# Binder design against a Streptomyces prolyl 4-hydroxylase domain protein

The target is a prolyl 4-hydroxylase alpha subunit domain-containing protein from Streptomyces.

Target sequence: MLDLRAAAHAHERPYRWAEVHDFIDADGMRRLREQFPPARLLPRSRRDSGGDKTYRMSVLPLVRRGEPLAALAGLGPAWHELTAALTASAYRSWVRSLVAVDVTDSVLDIGLFAFGPGDRISPHTDKTGKHATHVLYLNEHWESGYGGQFEVRSTPDPETPPSATVTPGEGRSVLFPRSDRSWHAVAPVAAHAPEHRLTIQVEMWR

Starting minibinder: SADLSEDNRLMFQAIKNFVQMLKEEGNPGDDELIKMLEAFIAAVEAGELDDEEVSEIYDKIFAKIFGDDDDDDDSVH

Predicted starting complex, target first:
Amino acid sequence: MLDLRAAAHAHERPYRWAEVHDFIDADGMRRLREQFPPARLLPRSRRDSGGDKTYRMSVLPLVRRGEPLAALAGLGPAWHELTAALTASAYRSWVRSLVAVDVTDSVLDIGLFAFGPGDRISPHTDKTGKHATHVLYLNEHWESGYGGQFEVRSTPDPETPPSATVTPGEGRSVLFPRSDRSWHAVAPVAAHAPEHRLTIQVEMWR
Amino acid sequence: SADLSEDNRLMFQAIKNFVQMLKEEGNPGDDELIKMLEAFIAAVEAGELDDEEVSEIYDKIFAKIFGDDDDDDDSVH
């Protein structure tokens, strides 16, 4: 399922983050896509009010504060294999070695996320209780013109260009520790995108 | 009907698809949830709810399906 020796490209600017390639092996990715439950994801949105992040997407929570949720029980065996592997100590050790954050005692939130045309997340840094986030793309193929890039940003200003982007698909994932400088966003998915942007998100909470 | 916001129109279609999926799966543990969702769908189609009421009821539905989300929306990327 997981390849803890996957190729990774660590960065220090504008904050510490890493792009990881093929973290889930090809057989695992194929099985996860085959067992993906599209009708179980339900929409969430937050409009521009009060200066916090805004977003539109669909979500299926699987694990909350280390506890499996009812939705996970209804999924196929590949999803159970993945969540078991992500809760193992070897994964936490790998996170620590890659981005230098001690997540030994973190509790996990794990969820599935889908972005259809026009869905996005505005620039934000996450709550201070979060240690790190790992965003794994589930899409096999994705053209850069479809939008939906994870954006690494130096400021909260949406008009400032991102410092780096990571396009969905191709076994890519992004891992970063939370800090007061960890500005990030999801670029809008294009109106002509032929499929939804699909992610697995692992959040490591204090 | 035609007065729902874009977000609520997308949500409404997602709820209809979700109910259809639950019915096709046929799990008896979903019967109460299906009844609640069908009542919501009927009220929206009958024009009994304005856009704000649709949003408020949906927030309650979401919390019932996935549990209380008092822990904030920061789990999203």
């Amino acid at each position: 399922m997981l390849d803890l020796r996957a190729a990774a490209h660590a960065h220090e600017r504008p904050y510490r983050w890493a792009e990881v390639h093929d973290f889930i092996d090809a057989d695992g990715m194929r099985r996860l896509r085959e067992q993906f439950p599209p009708a179980r994801l339900l929409p969430r949105s937050r409009r521009d009010s009060g200066g916090d992040k805004t977003y539109r997407m669909s979500v299926l929570p699987l694990v909350r504060r280390g506890e499996p949720l009812a939705a996970l029980a209804g999924l196929g065996p590949a999803w159970h294999e993945l969540t078991a592997a992500l809760t193992a100590s070897a994964y936490r050790s790998w996170v620590r070695s890659l981005v230098a954050v001690d997540v030994t005692d973190s509790v996990l939130d794990i969820g599935l996320f889908a972005f259809g045309p026009g869905d996005r997340i505005s620039p934000h840094t996450d709550k201070t209780g979060k240690h790190a986030t790992h965003v794994l793309y589930l899409n096999e193929h994705w053209e850069s013109g479809y939008g939906g890039q994870f954006e690494v940003r130096s400021t909260p200003d949406p008009e400032t260009p991102p410092s780096a982007t990571v396009t969905p698909g191709e076994g890519r994932s992004v891992l970063f520790p939370r800090s007061d400088r960890s500005w990030h966003a999801v670029a809008p998915v294009a109106a002509h995108a032929p499929e939804h942007r699909l992610t697995i998100q692992v959040e490591m909470w204090r | 009907s035609a007065d729902l916001s874009e977000d609520n129109r997308l949500m409404f279609q997602a709820i209809k698809n979700f109910v259809q999926m639950l019915k096709e799966e046929g799990n008896p543990g979903d019967d109460e949830l299906i009844k609640m969702l069908e009542a919501f769908i009927a009220a929206v189609e009958a024009g009994e709810l304005d856009d704000e009421e649709v949003s408020e009821i949906y927030d309650k539905i979401f919390a019932k399906i996935f549990g209380d989300d008092d822990d904030d929306d920061d789990s999203v990327h």

Nothing here is measured in a lab: structures and outcomes alike are computed predictions.

## Variant 1: Y58E and V76G

What happens to affinity for the target when Y58E and V76G are introduced into the binder?

Result: Predicted affinity falls sharply. In the starting binder, Y58 in helix 3 rests against target P43 and hydrogen-bonds to its backbone, while V76 in the tail touches target M57 and I121. Both changes remove nonpolar surface, but the variant cannot be placed reliably on the target, and neither can be blamed alone. The starting binder remains the working design.

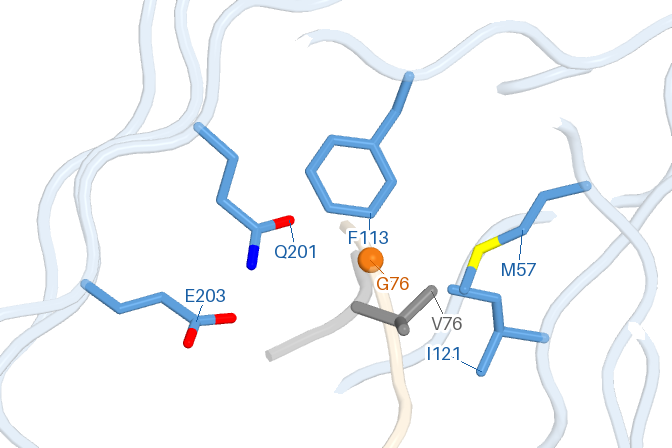
V76G near target M57, F113 and I121, with the old side chain gray, the new residue orange and target residues blue. Throughout, dashed lines are the polar contacts of just the one model drawn; a bond that most other predictions lack is treated as absent in the text.

## Variant 2: A14G

Does A14G improve binding, or is it a liability?

Result: It's a predicted liability. Binder A14, in helix 1, sets its methyl group against target P43, whereas glycine only grazes L42 and P43. Losing the methyl probably loosens the fit, and glycine may also destabilize the helix.

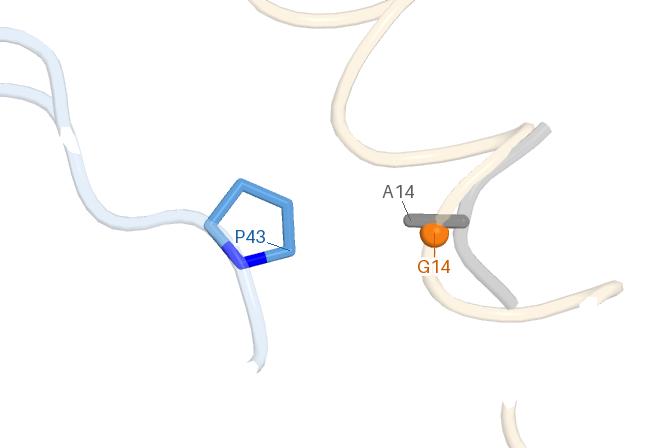
A14G beside target P43.

## Variant 3: D72Y and S75I

Do D72Y and S75I leave the binder binding better or worse than the working design?

Result: Better, by prediction. In the binder's tail, position 72 trades a salt bridge with target K127 for packing against P61 and a hydrogen bond to R64. Position 75 trades a backbone hydrogen bond to target Q201 for contact with F113. Covering these nonpolar rings may explain the gain, though each change's share is unknown. Both enter the working design.

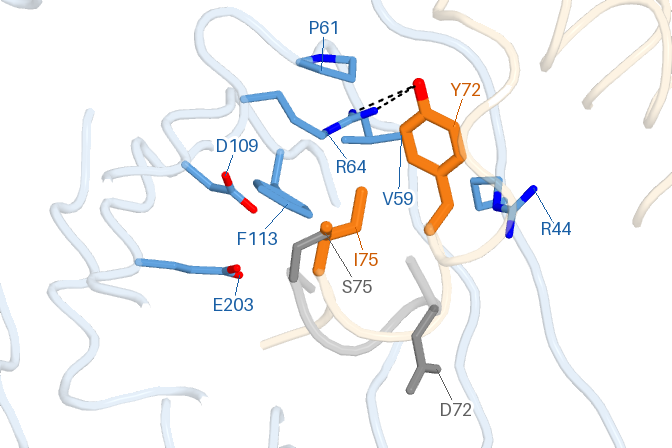
D72Y and S75I with target P61, R64 and F113.

## Variant 4: L10Q and V76W

How does affinity respond to L10Q and V76W?

Result: Modelled affinity falls. Binder L10, in helix 1, lies against target R56, which glutamine hardly reaches, and binder E6 loses its salt bridge to the same arginine. In the tail, tryptophan leaves valine's partners, target M57 and I121, for a patch including V59, P61 and F113. A looser hold on R56 or a displaced tail could be responsible.

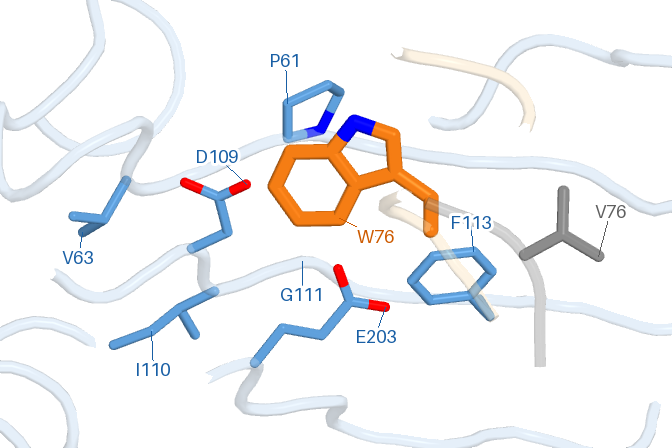
V76W among target P61, D109, I110, G111 and F113.

## Variant 5: A14T and D71K

Do A14T and D71K improve binding, or are they a liability?

Result: Together they're a predicted liability. Binder T14 still touches target P43, though its branched side chain suits a helix less well than alanine. In the tail, position 71 swaps a salt bridge with target K127 for bridges with D109 and E203. Meanwhile, binder E6, F18 and Y72 lose links to target R56, R40 and R64, respectively, which may outweigh the new pairings.

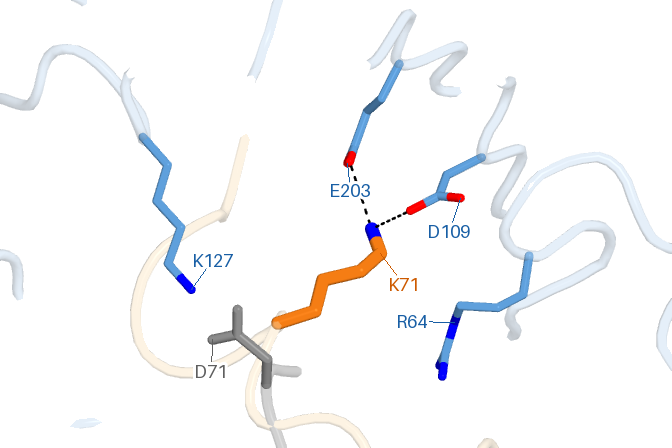
D71K with target R64, D109, K127 and E203.

## Variant 6: D7S

Is binding better or worse than in the working design after D7S?

Result: Worse, as computed. Binder D7, in helix 1, forms a salt bridge with target R56. Serine is shorter and uncharged, and only brushes target S45 and R56, so the lost charge pairing is the likely cost.

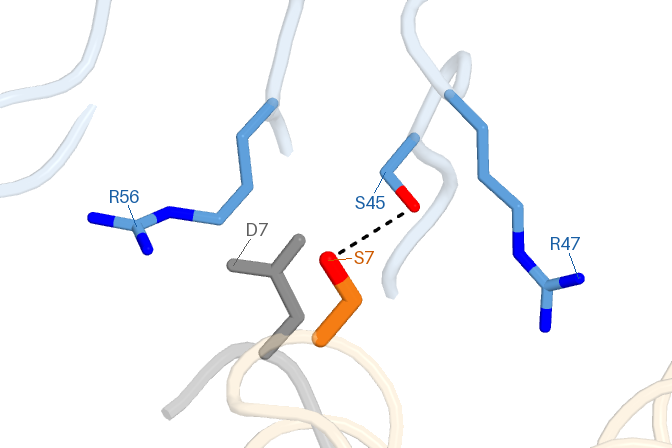
D7S near target S45, R47 and R56.

## Variant 7: M11L

What happens to affinity when the binder takes on M11L?

Result: Predicted affinity falls. At this helix 1 position, methionine and leucine both contact target P43, so the contacts do not explain the drop. A long, flexible side chain may fit better than a shorter, branched one.

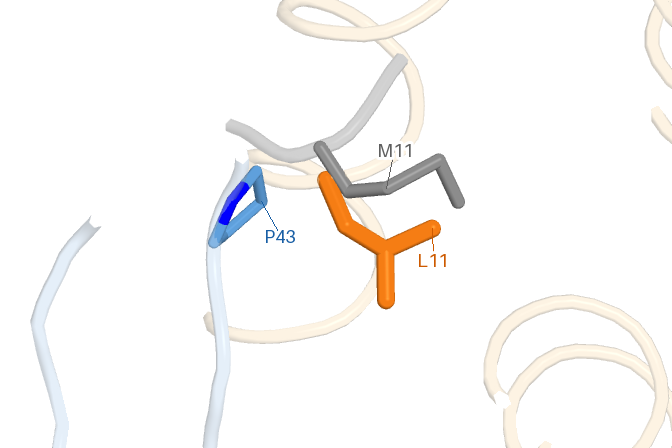
M11L beside target P43.

## Variant 8: E25Q and Y58A

Does the pair E25Q and Y58A help binding, or is it a liability?

Result: It's predicted to be a severe liability. E25Q removes the charge that pairs the binder's helix 1 with target R40, and Y58A removes the ring and hydroxyl that engage target P43. No dependable bound arrangement emerges. As in variant 1, losing Y58 is a plausible cause, but again it does not change alone.

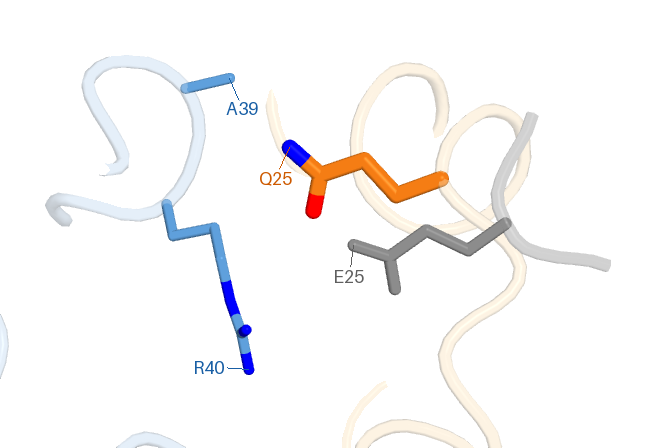
E25Q near target A39 and R40.

## Variant 9: F18Y and F66Q

With F18Y and F66Q, does the binder bind better or worse than the working design?

Result: Better, as modelled. In helix 1, binder F18 touches target R40 and L42, while tyrosine keeps only R40. In helix 3, binder Q66 preserves phenylalanine's contacts with target L42, L60 and P61 and adds hydrogen bonds to the backbone of R40 and V59. This comparison cannot say which change matters. Both are carried forward.

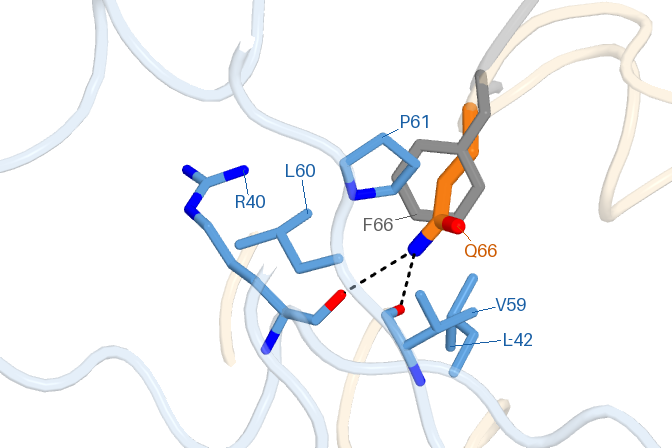
F66Q with target R40, L42, V59, L60 and P61.

## Variant 10: Y58L and D59W

What do Y58L and D59W do to affinity?

Result: Computed affinity falls steeply. Both changes lie in the binder's helix 3. Leucine is nonpolar but cannot reproduce tyrosine's hydrogen bond to the backbone of target P43, and tryptophan cannot replace aspartate's salt bridge with target R44. Either loss could matter, and the modelled complex is too uncertain to show new contacts.

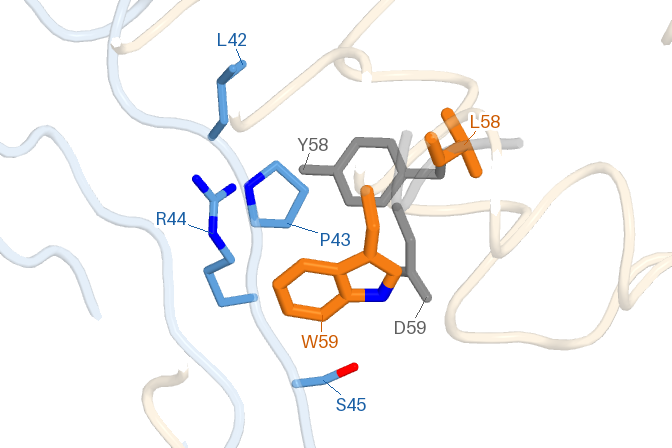
Y58L and D59W along target L42, P43, R44 and S45.

## Variant 11: A14R

Is A14R an improvement to binding or a liability?

Result: It's a large liability in the prediction. Arginine at binder position 14 keeps contact with target P43 and gains a salt bridge with D119, but brings its positive charge close to target R56. Binder E6 and D7 lose their bridges to target R56 and R47, respectively. Repulsion and crowding probably disturb a spot that suits alanine.

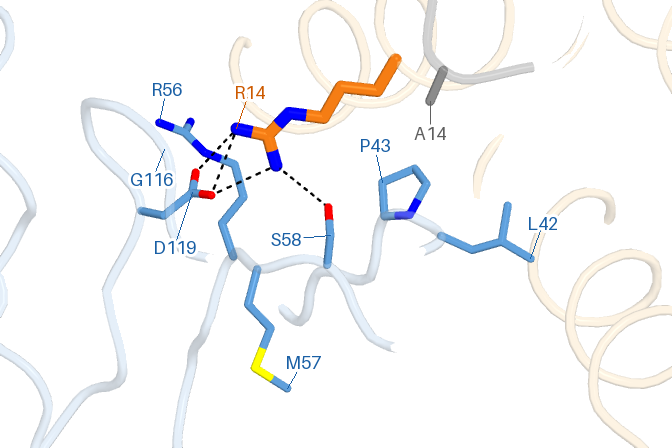
A14R among target P43, R56 and D119.

## Variant 12: Y58D and D69E

Carrying Y58D and D69E, does the binder hold the target better or worse than the working design?

Result: Far worse, by prediction. The variant has no trustworthy placement on the target. Binder D69, in the tail, makes no consistent target contact in the working design, so suspicion falls mainly on Y58D. A short, charged aspartate seems a poor substitute for a ring against target P43.

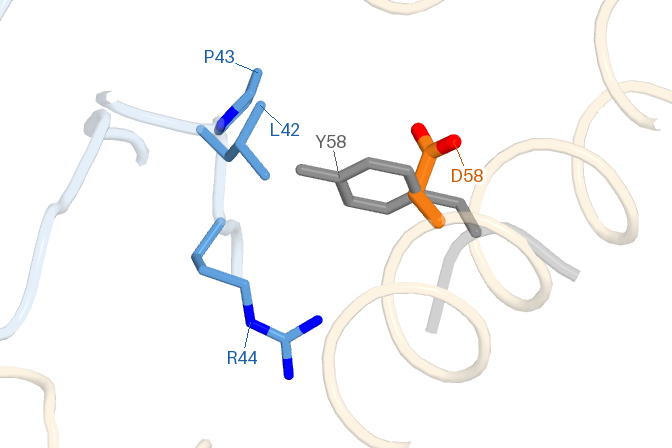
Y58D, laid onto the earlier design's pose, beside target L42, P43 and R44.

## Variant 13: D7E and D59P

What happens to affinity when D7E and D59P are introduced?

Result: Predicted affinity falls a long way. Binder E7 keeps the salt bridge with target R47 and gains a hydrogen bond to S45, but loses R56. Binder P59 gives up the bridge to target R44, and neighboring Y58 loses its hold on target P43. Proline may distort helix 3 and dislodge that tyrosine, although D7E could also contribute.

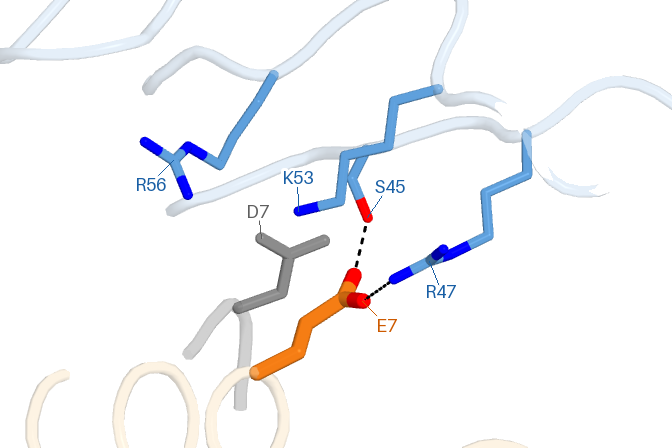
D7E with target S45, R47, K53 and R56.

## Variant 14: Q66F

Does Q66F improve binding, or is it a liability?

Result: Neither; it's predicted to be about neutral. Restoring the binder's phenylalanine keeps the packing against target L42, L60 and P61 but removes the hydrogen bonds to the target backbone. Those bonds therefore seem to add little overall, which points to F18Y as the likelier source of variant 9's gain. The working design keeps Q66.

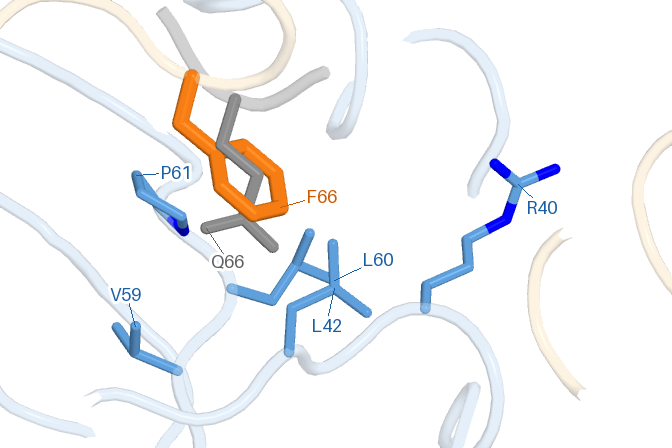
Q66F with target R40, L42, V59, L60 and P61.

## Variant 15: M11R

Does M11R leave the binder binding better or worse than the working design?

Result: Better, as computed. In the working design, binder M11 only skims target P43. Arginine settles against that proline and hydrogen-bonds to target S45, although binder D59 loses its bridge to target R44. A long side chain with a polar tip may supply what leucine lacks in variant 7. The change is kept.

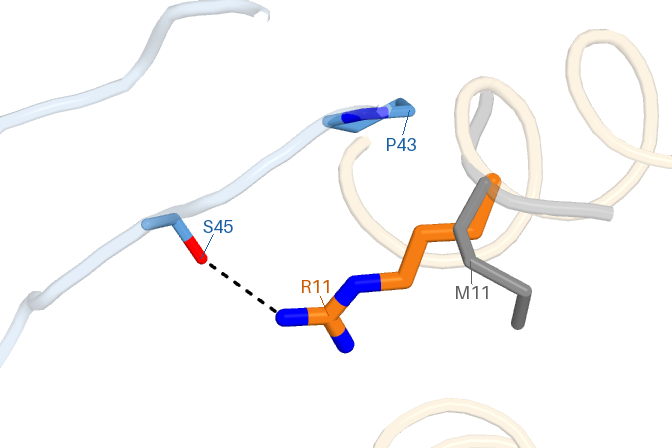
M11R beside target P43 and S45.

## The final design

The best design is variant 15, which carries M11R, F18Y, F66Q, D72Y and S75I. It is predicted to bind far better than the starting binder, and its interface is modelled with confidence.

Final sequence: SADLSEDNRLRFQAIKNYVQMLKEEGNPGDDELIKMLEAFIAAVEAGELDDEEVSEIYDKIFAKIQGDDDDYDDIVH

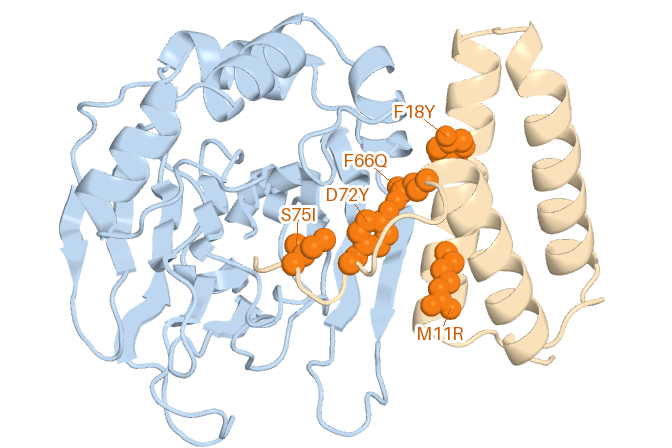
The whole final complex, with the target pale blue, the binder pale orange and side chains that differ from the start as orange spheres.

## What this target wants from a binder

The predictions favor close packing around target L42 and P43. Binder Y58 appears central, offering both a ring and a hydrogen bond: every variant replacing it fares far worse, though each carries a second change. Around the same proline, binder position 14 favors a small alanine and position 11 a long, hydrogen-bonding arginine. Binder F62, I65 and Q66 cover target L42, with phenylalanine serving about equally well at 66.

The target's arginines appear to favor acidic partners backed by packing. Binder E6 and D7 pair with target R56 while L10 lies against it, and D7 also reaches target R47. Binder E25 pairs with target R40, which binder Y18 and M21 also touch.

In the binder's tail, the predictions favor aromatic Y72 together with nonpolar I75, against target P61 and F113, while binder D73 and D74 pair with target R46 and K127.

The predictions argue against glycine or arginine at binder position 14, serine at 7 and leucine at 11. With less certainty, because these changes come in pairs, they also discourage replacing Y58, putting proline in helix 3, and using glycine or tryptophan at 76.